# Fitting a minibinder to a BTB domain

The binder covers a largely nonpolar stretch of helices, bordered by loops and polar residues, on a BTB domain-containing protein from Euteleostomi. It is a 64-residue minibinder that lays two helices across this surface. All structures here come from a model, and all effects on binding are predicted from those structures rather than measured.

Target sequence: MIPNGYLLFEDESLLDSTVAKMNALRKSGQFCDVRLQVCGHELMAHRAVLACCSPYLFEIFNSDIEPHGVSHVTFDDLDPEAVEILLNYAYTAQLKADKELVKDVYTAAKRLKMERVKLHSESTTNDC

Starting binder: GSSSSSSEDEEDMREFAKALLALVRRFARRYARDGGSDAERIRQFIRIAMNQFRFAMRQLRRRH

Computed backbone of the complex, before any changes:
């Protein structure tokens, strides 16, 4: 393990080997019906996975007037590498980030309303 | 040009369908914990998952 400042968090509520296998499909672009534009960077994903872990994205997909096509969501205020880390987390239940990205990951999780990541950030950054 | 790529597409689709079902179960369990009258939210999620399944079927059909 890399010492000090390495974030590793496993969320047992998301752990499922069948869903984890979807991460390979995501990375190869298979069946992806969401295009995330993050500061000029494009990430593909599956709306069912995202809706299950992000109430923010659930509401977007639920109100989508073209539910049969590719949904386009843009974030101009988030780090693309941090969003990729959260995508891996949404599929595999593992949140793994180098020290330099931890704050960006928590910022993105807050924006997406991923409450279990947000709660974890409060327990790790509170040293009163 | 290999027929094994068609086999791989079928396996990928089967695993995808299993994963969609697992997500429906996960979503339903979460809302059962949060107190009971969320049947409409569960229906909304099932609709999202079904539309994703249909998208995948269309994607496979285009490859033929």
């Amino acid at each position: 393990m890399i010492p000090n400042g390495y974030l590793l968090f496993e969320d047992e509520s998301l752990l499922d080997s069948t869903v984890a296998k979807m991460n390979a499909l995501r990375k190869s672009g298979q069946f992806c019906d969401v295009r995330l534009q993050v500061c000029g960077h494009e990430l593909m994903a599956h709306r069912a996975v995202l809706a299950c872990c992000s109430p923010y994205l659930f509401e977007i997909f639920n109100s989508d007037i073209e539910p049969h096509g590719v949904s386009h969501v843009t974030f101009d205020d988030l780090d693309p590498e941090a969003v990729e880390i959260l995508l891996n987390y949404a599929y595999t239940a593992q949140l793994k980030a180098d020290k330099e990205l931890v704050k960006d990951v928590y910022t993105a999780a807050k924006r997406l309303k991923m409450e279990r990541v947000k709660l974890h950030s409060e327990s790790t950054t509170n040293d009163c | 040009g290999s027929s094994s790529s068609s086999s791989e597409d079928e396996e990928d689709m089967r695993e995808f369908a299993k994963a969609l079902l697992a997500l429906v179960r996960r979503f339903a369990r979460r809302y059962a914990r949060d107190g009971g009258s969320d049947a409409e939210r569960i229906r909304q999620f099932i609709r999202i998952a079904m539309n994703q399944f249909r998208f995948a079927m269309r994607q496979l059909r285009r490859r033929h």

Each round alters the current lead, the best design so far. Residues belong to the binder unless marked as the target's.

## Across both binder helices

What does A22→V/Q59→E/L60→F do to the starting design? The modelled interface improves, and this variant becomes the current lead. On the first helix, valine rests against target D16 and V19, which alanine only grazes. On the second, E59 stays against target F31 but loses glutamine's backbone hydrogen bond, and F60 meets that residue less closely than leucine does. Valine's fuller packing may explain the gain, but no change is tested alone.

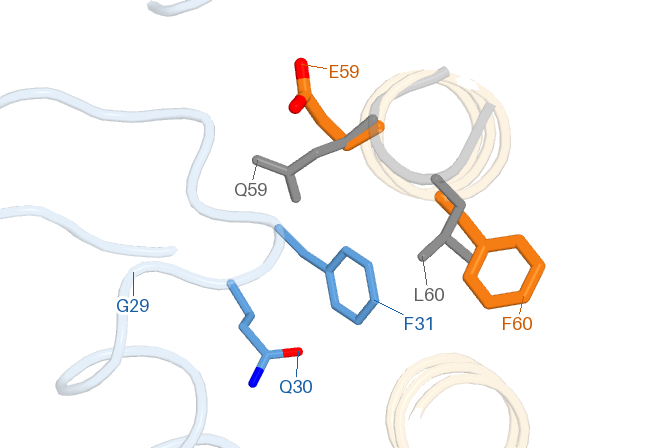
Q59→E/L60→F beside target G29, Q30 and F31, with old side chains gray, new ones orange and target residues blue. Dashes in these pictures mark polar contacts in a single prediction; the text follows the consensus of the predictions, so the two can differ.

How does N51→V fare? The modelled interface deteriorates sharply. N51, on the second helix, lies against target P67, and the valine variant cannot be placed with confidence. A branched, nonpolar side chain may suit this loop edge less well than a polar amide.

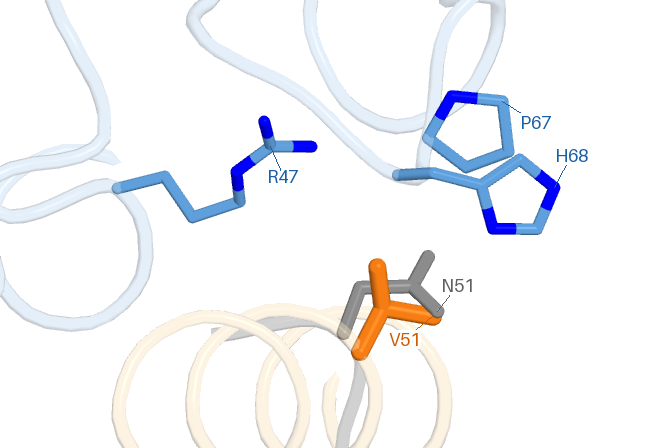
N51→V overlaid on the earlier pose, near target R47, P67 and H68.

What follows from F45→M/I48→W/F55→R? The modelled interface deteriorates greatly, leaving no reliable pose. In the current lead, F45 and I48 cover the patch around target A51 and F58, while F55, further along the second helix, contacts target F31, C32, D33, G69 and V70. Reshaping these hydrophobic residues and adding a charge probably spoils the fit, though their effects cannot be separated.

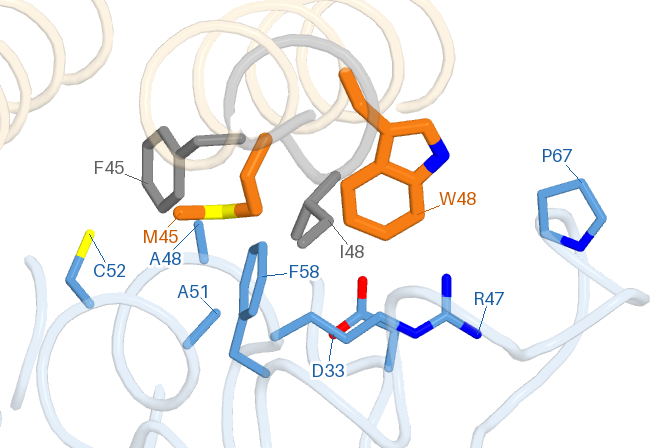
F45→M/I48→W among target R47, A48, A51, C52 and F58.

And if the round is F16→M/R26→K/I48→W? Again the modelled interface deteriorates severely, and the binder's placement is uncertain. On the first helix, F16 ordinarily covers target M22, L25, F31 and H46, and R26 hydrogen-bonds to the backbone of target L14. Tryptophan at 48 recurs from the previous round, hinting at crowding, but either companion could also be responsible.

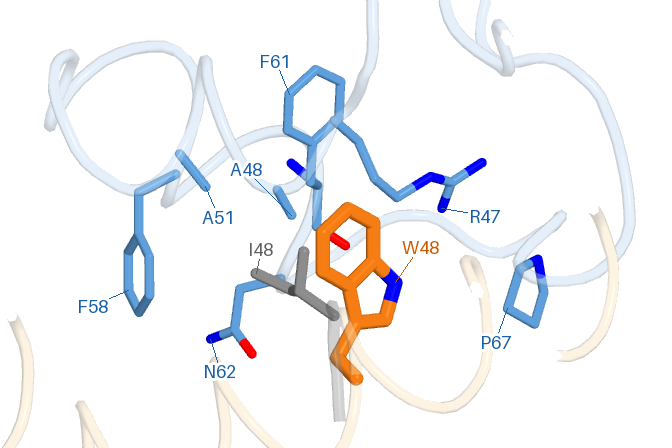
I48→W overlaid on the earlier pose, near target R47, A51, F58, F61 and N62.

What does F16→L do alone? It improves the modelled interface and joins the current lead. Leucine keeps only the contact with target M22, but nearby D9 and D12 gain hydrogen bonds to target Q30, and D12 also settles against it. Plausibly, a compact hydrophobic residue lets this end of the helix approach the target loop.

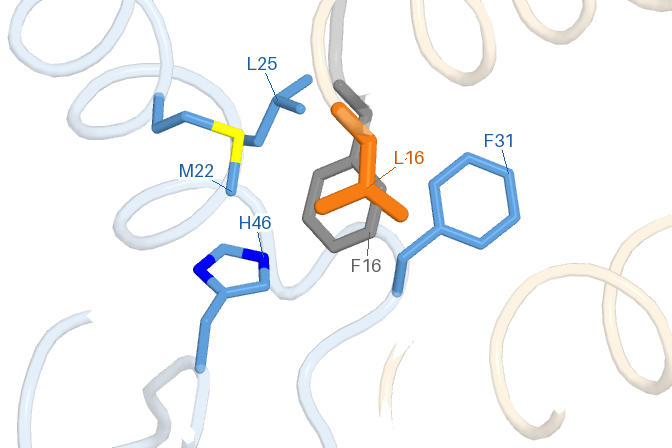
F16→L beside target M22, L25, F31 and H46.

## Beside the target's H68 loop

Where does R54→V lead? To a large deterioration of the modelled interface. R54 reaches from the second helix to target H68, whereas the valine variant has no dependable pose. Valine's short reach and low helix propensity could both matter.

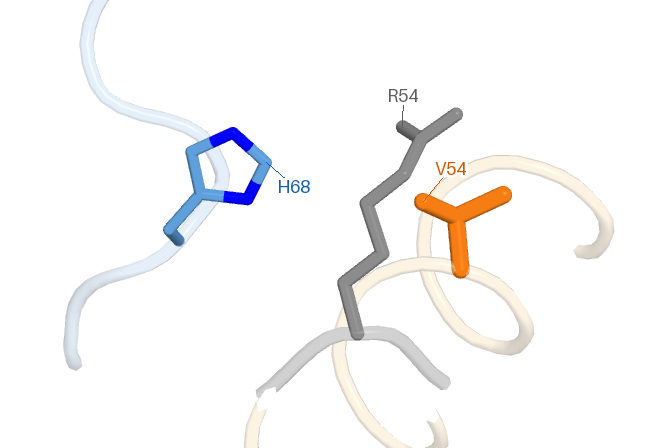
R54→V beside target H68.

What about R54→Y? The modelled interface deteriorates steeply here too. Tyrosine makes no consistent contact with the target, so the contact with target H68 is lost. Together, these rounds suggest that arginine's flexible reach or its charge matters more than bulk.

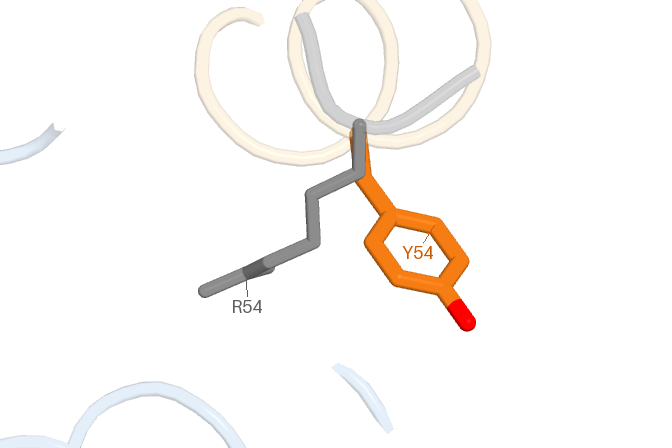
R54→Y with the old binder overlaid on the new pose and no target residue near enough to draw.

How does the design respond to R58→M? Its modelled interface deteriorates greatly, and no clear pose emerges. R58, a helical turn beyond R54, leans on target H68 and hydrogen-bonds to its backbone. Methionine is also long but cannot donate that bond, a likely reason for the result.

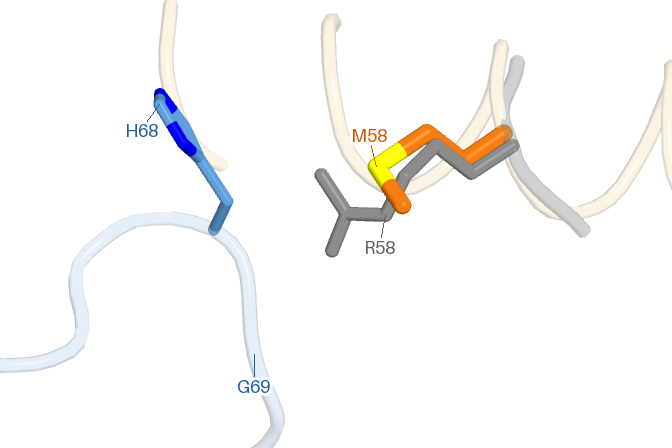
R58→M overlaid on the earlier pose, beside target H68 and G69.

## The central patch and its flanks

What comes of S6→R/A19→G/Q44→N? The modelled interface deteriorates sharply, with the binder's position unresolved. S6 has no lasting target contact, but A19 nestles against target T18, V19 and M22, and Q44 hydrogen-bonds to target N62. Glycine may loosen the first helix, and asparagine may fall short of its partner.

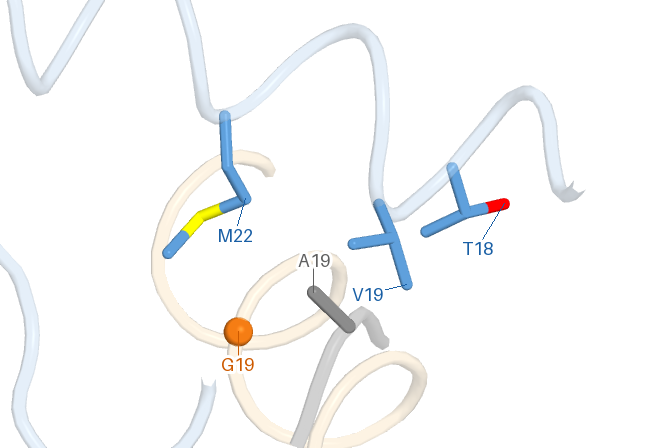
A19→G overlaid on the earlier pose, near target T18, V19 and M22.

How does D12→Y/Q44→H/I48→Y turn out? A severe deterioration of the modelled interface follows, without a trustworthy pose. Rings replace D12 and Q44, which hydrogen-bond to target Q30 and N62 respectively, and I48, which sits among target R47, A51, F58, F61 and N62. Lost bonds and crowding are both possible causes.

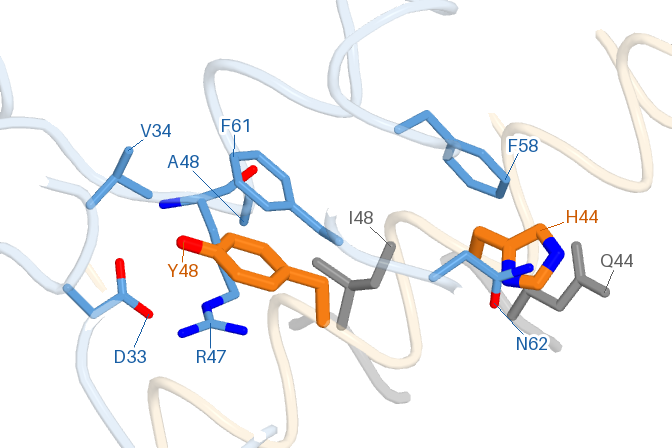
Q44→H/I48→Y overlaid on the earlier pose, near target R47, F58, F61 and N62.

What is the effect of F45→Y? The modelled interface holds about level, so the current lead keeps phenylalanine. Tyrosine preserves the packing against target A48, A51, C52 and F58 and adds a hydrogen bond to the backbone of target A48. Elsewhere, binder R47 bonds to target N62 and binder Q52 meets target A48. These additions bring no evident benefit, perhaps because burying a hydroxyl has a cost.

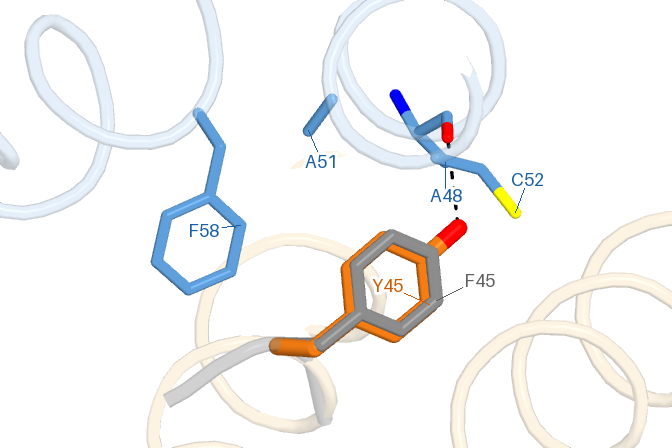
F45→Y among target A48, A51, C52 and F58.

What happens with R30→A? The modelled interface deteriorates greatly, and the pose becomes uncertain. R30, on the first helix, donates a hydrogen bond to the backbone of target C52. Alanine cannot, which suggests that this bond helps to position the binder.

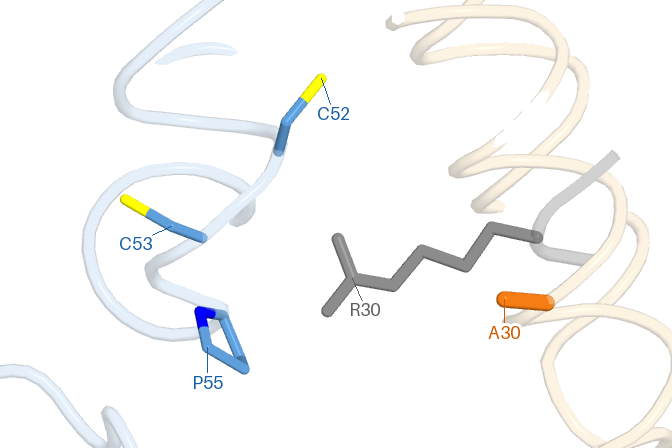
R30→A near target C52, C53 and P55.

And with D12→L/L16→K/R41→K? The deterioration of the modelled interface is large, and no placement is convincing. Leucine cannot make D12's hydrogen bond to target Q30, and K16 brings a charge to the position facing target M22. K41 keeps its charge but may not reproduce arginine's salt bridge to target E59 or its contact with target F58. Any of these could contribute.

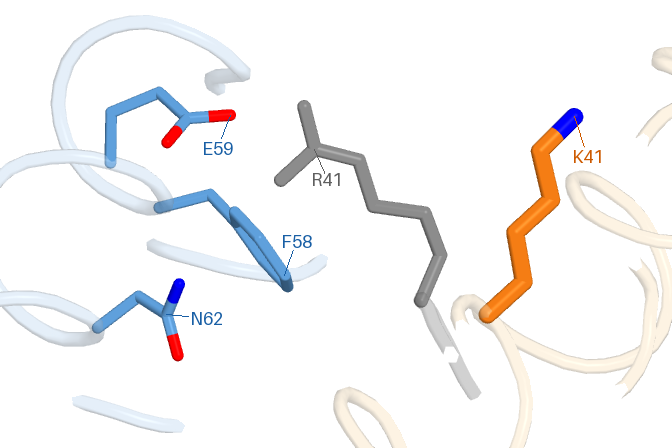
R41→K overlaid on the earlier pose, near target F58, E59 and N62.

What does R26→A/R30→P/R63→S produce? The modelled interface deteriorates steeply and lacks a reliable pose. These arginines hydrogen-bond, respectively, to the target's L14 backbone, C52 backbone and Q30. The replacements are all much shorter, and proline may also distort the first helix.

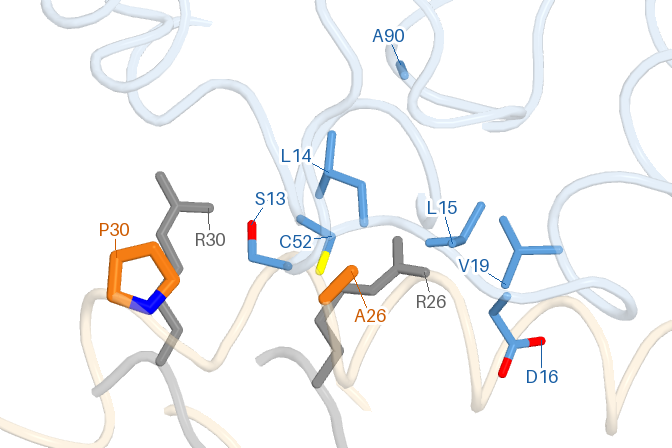
R26→A/R30→P overlaid on the earlier pose, near target L14, D16, V19 and C52.

## Target Q30, F31 and the neighboring helices

How does D12→F compare with the current lead? The modelled interface deteriorates. Phenylalanine still touches target L25 and F31 but gives up target Q30. D9 also loses its bond to target Q30, while M13 and A19 part from target F31 and T18 respectively. Aspartate thus seems to help seat this whole stretch of helix.

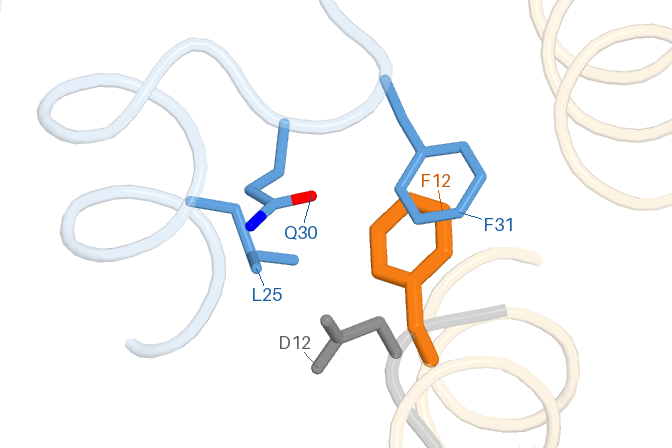
D12→F beside target L25, Q30 and F31.

What results from D9→G/L16→F/F55→L? This combination also makes the modelled interface deteriorate. F16 recovers its earlier contacts, and binder E59 gains a bond to the backbone of target F31, but positions 9 and 12 both let go of target Q30. L55 reaches only target H68 and G69, a narrower footprint than phenylalanine's. The losses apparently outweigh the gains.

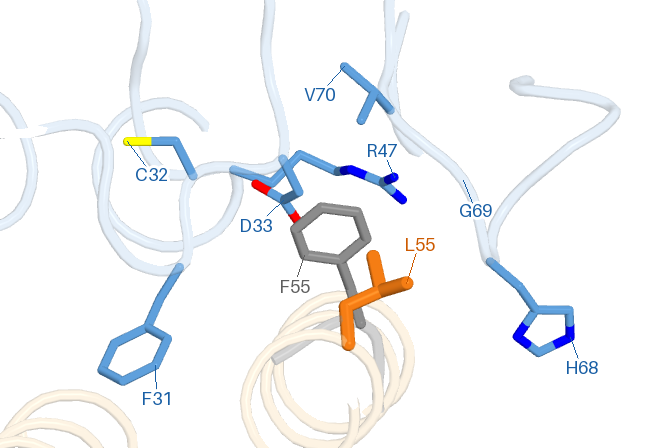
F55→L among target F31, C32, D33, H68, G69 and V70.

Where does R26→F/I48→V/F55→T take the design? The modelled interface deteriorates severely, and the binder cannot be confidently placed. Phenylalanine cannot supply R26's hydrogen bond to target L14, while the smaller residues at 48 and 55 probably leave gaps over target F58 and F31 respectively. Their individual shares are unknown.

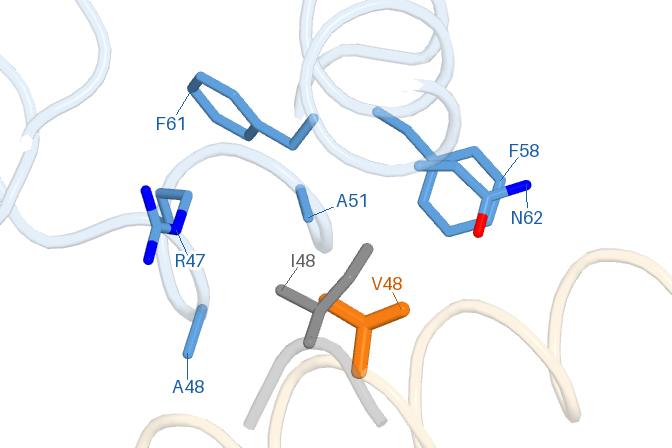
I48→V among target R47, A51, F58, F61 and N62.

What does E15→M/A49→F/A56→F bring? The modelled interface deteriorates greatly. M15 rests on target T18, which glutamate only brushes, and F56 adds target H46 to alanine's contact with target F31. F49 finds no steady partner, whereas alanine skims target A48. Elsewhere, L16 and R63 gain contact with target F31, and K18 with target T18, but D9 and D12 lose their bonds to target Q30. That loss may contribute, though the contacts do not fully explain so large a decline.

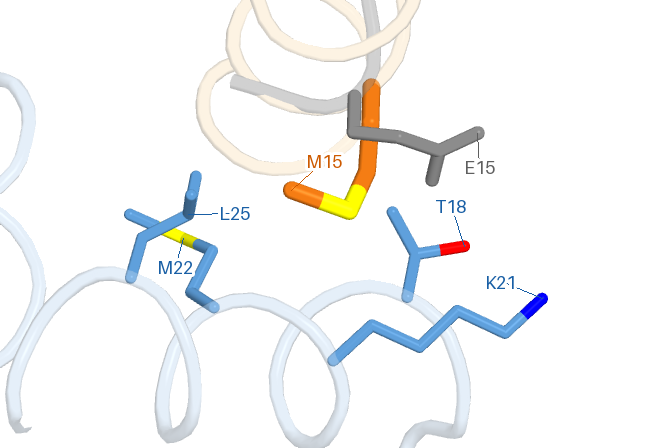
E15→M near target T18, K21, M22 and L25.

## The interface as a whole

The best design comes from the fifth round and carries F16→L/A22→V/Q59→E/L60→F. Its modelled interface improves greatly on the starting one and is predicted with confidence.

Final binder: GSSSSSSEDEEDMRELAKALLVLVRRFARRYARDGGSDAERIRQFIRIAMNQFRFAMREFRRRH

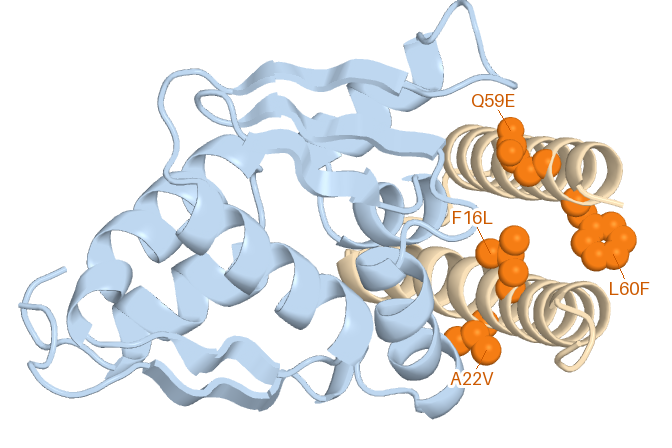
The final complex, with the target pale blue, the binder pale orange and the side chains that differ from the start as orange spheres.

The predictions favor a closely fitted hydrophobic center. L23, F27, F45 and I48 cover the region around target A48, C52 and F58, although positions 23 and 27 are never varied. Position 45 accepts phenylalanine or tyrosine. Leucine is preferred to phenylalanine at 16, while support for alanine at 19, valine at 22, isoleucine at 48 and phenylalanine at 55 comes only from combined changes.

Around that center, the predictions favor polar side chains that reach specific partners: aspartates at 9 and 12 for target Q30, arginine at 30 and probably 26 for the target backbone, and N51, R54 and R58 for the target's H68 loop. They argue against shortening these arginines, resizing I48, putting glycine or proline in the middle of the contact surface, or trading the bonds to target Q30 for extra hydrophobic bulk.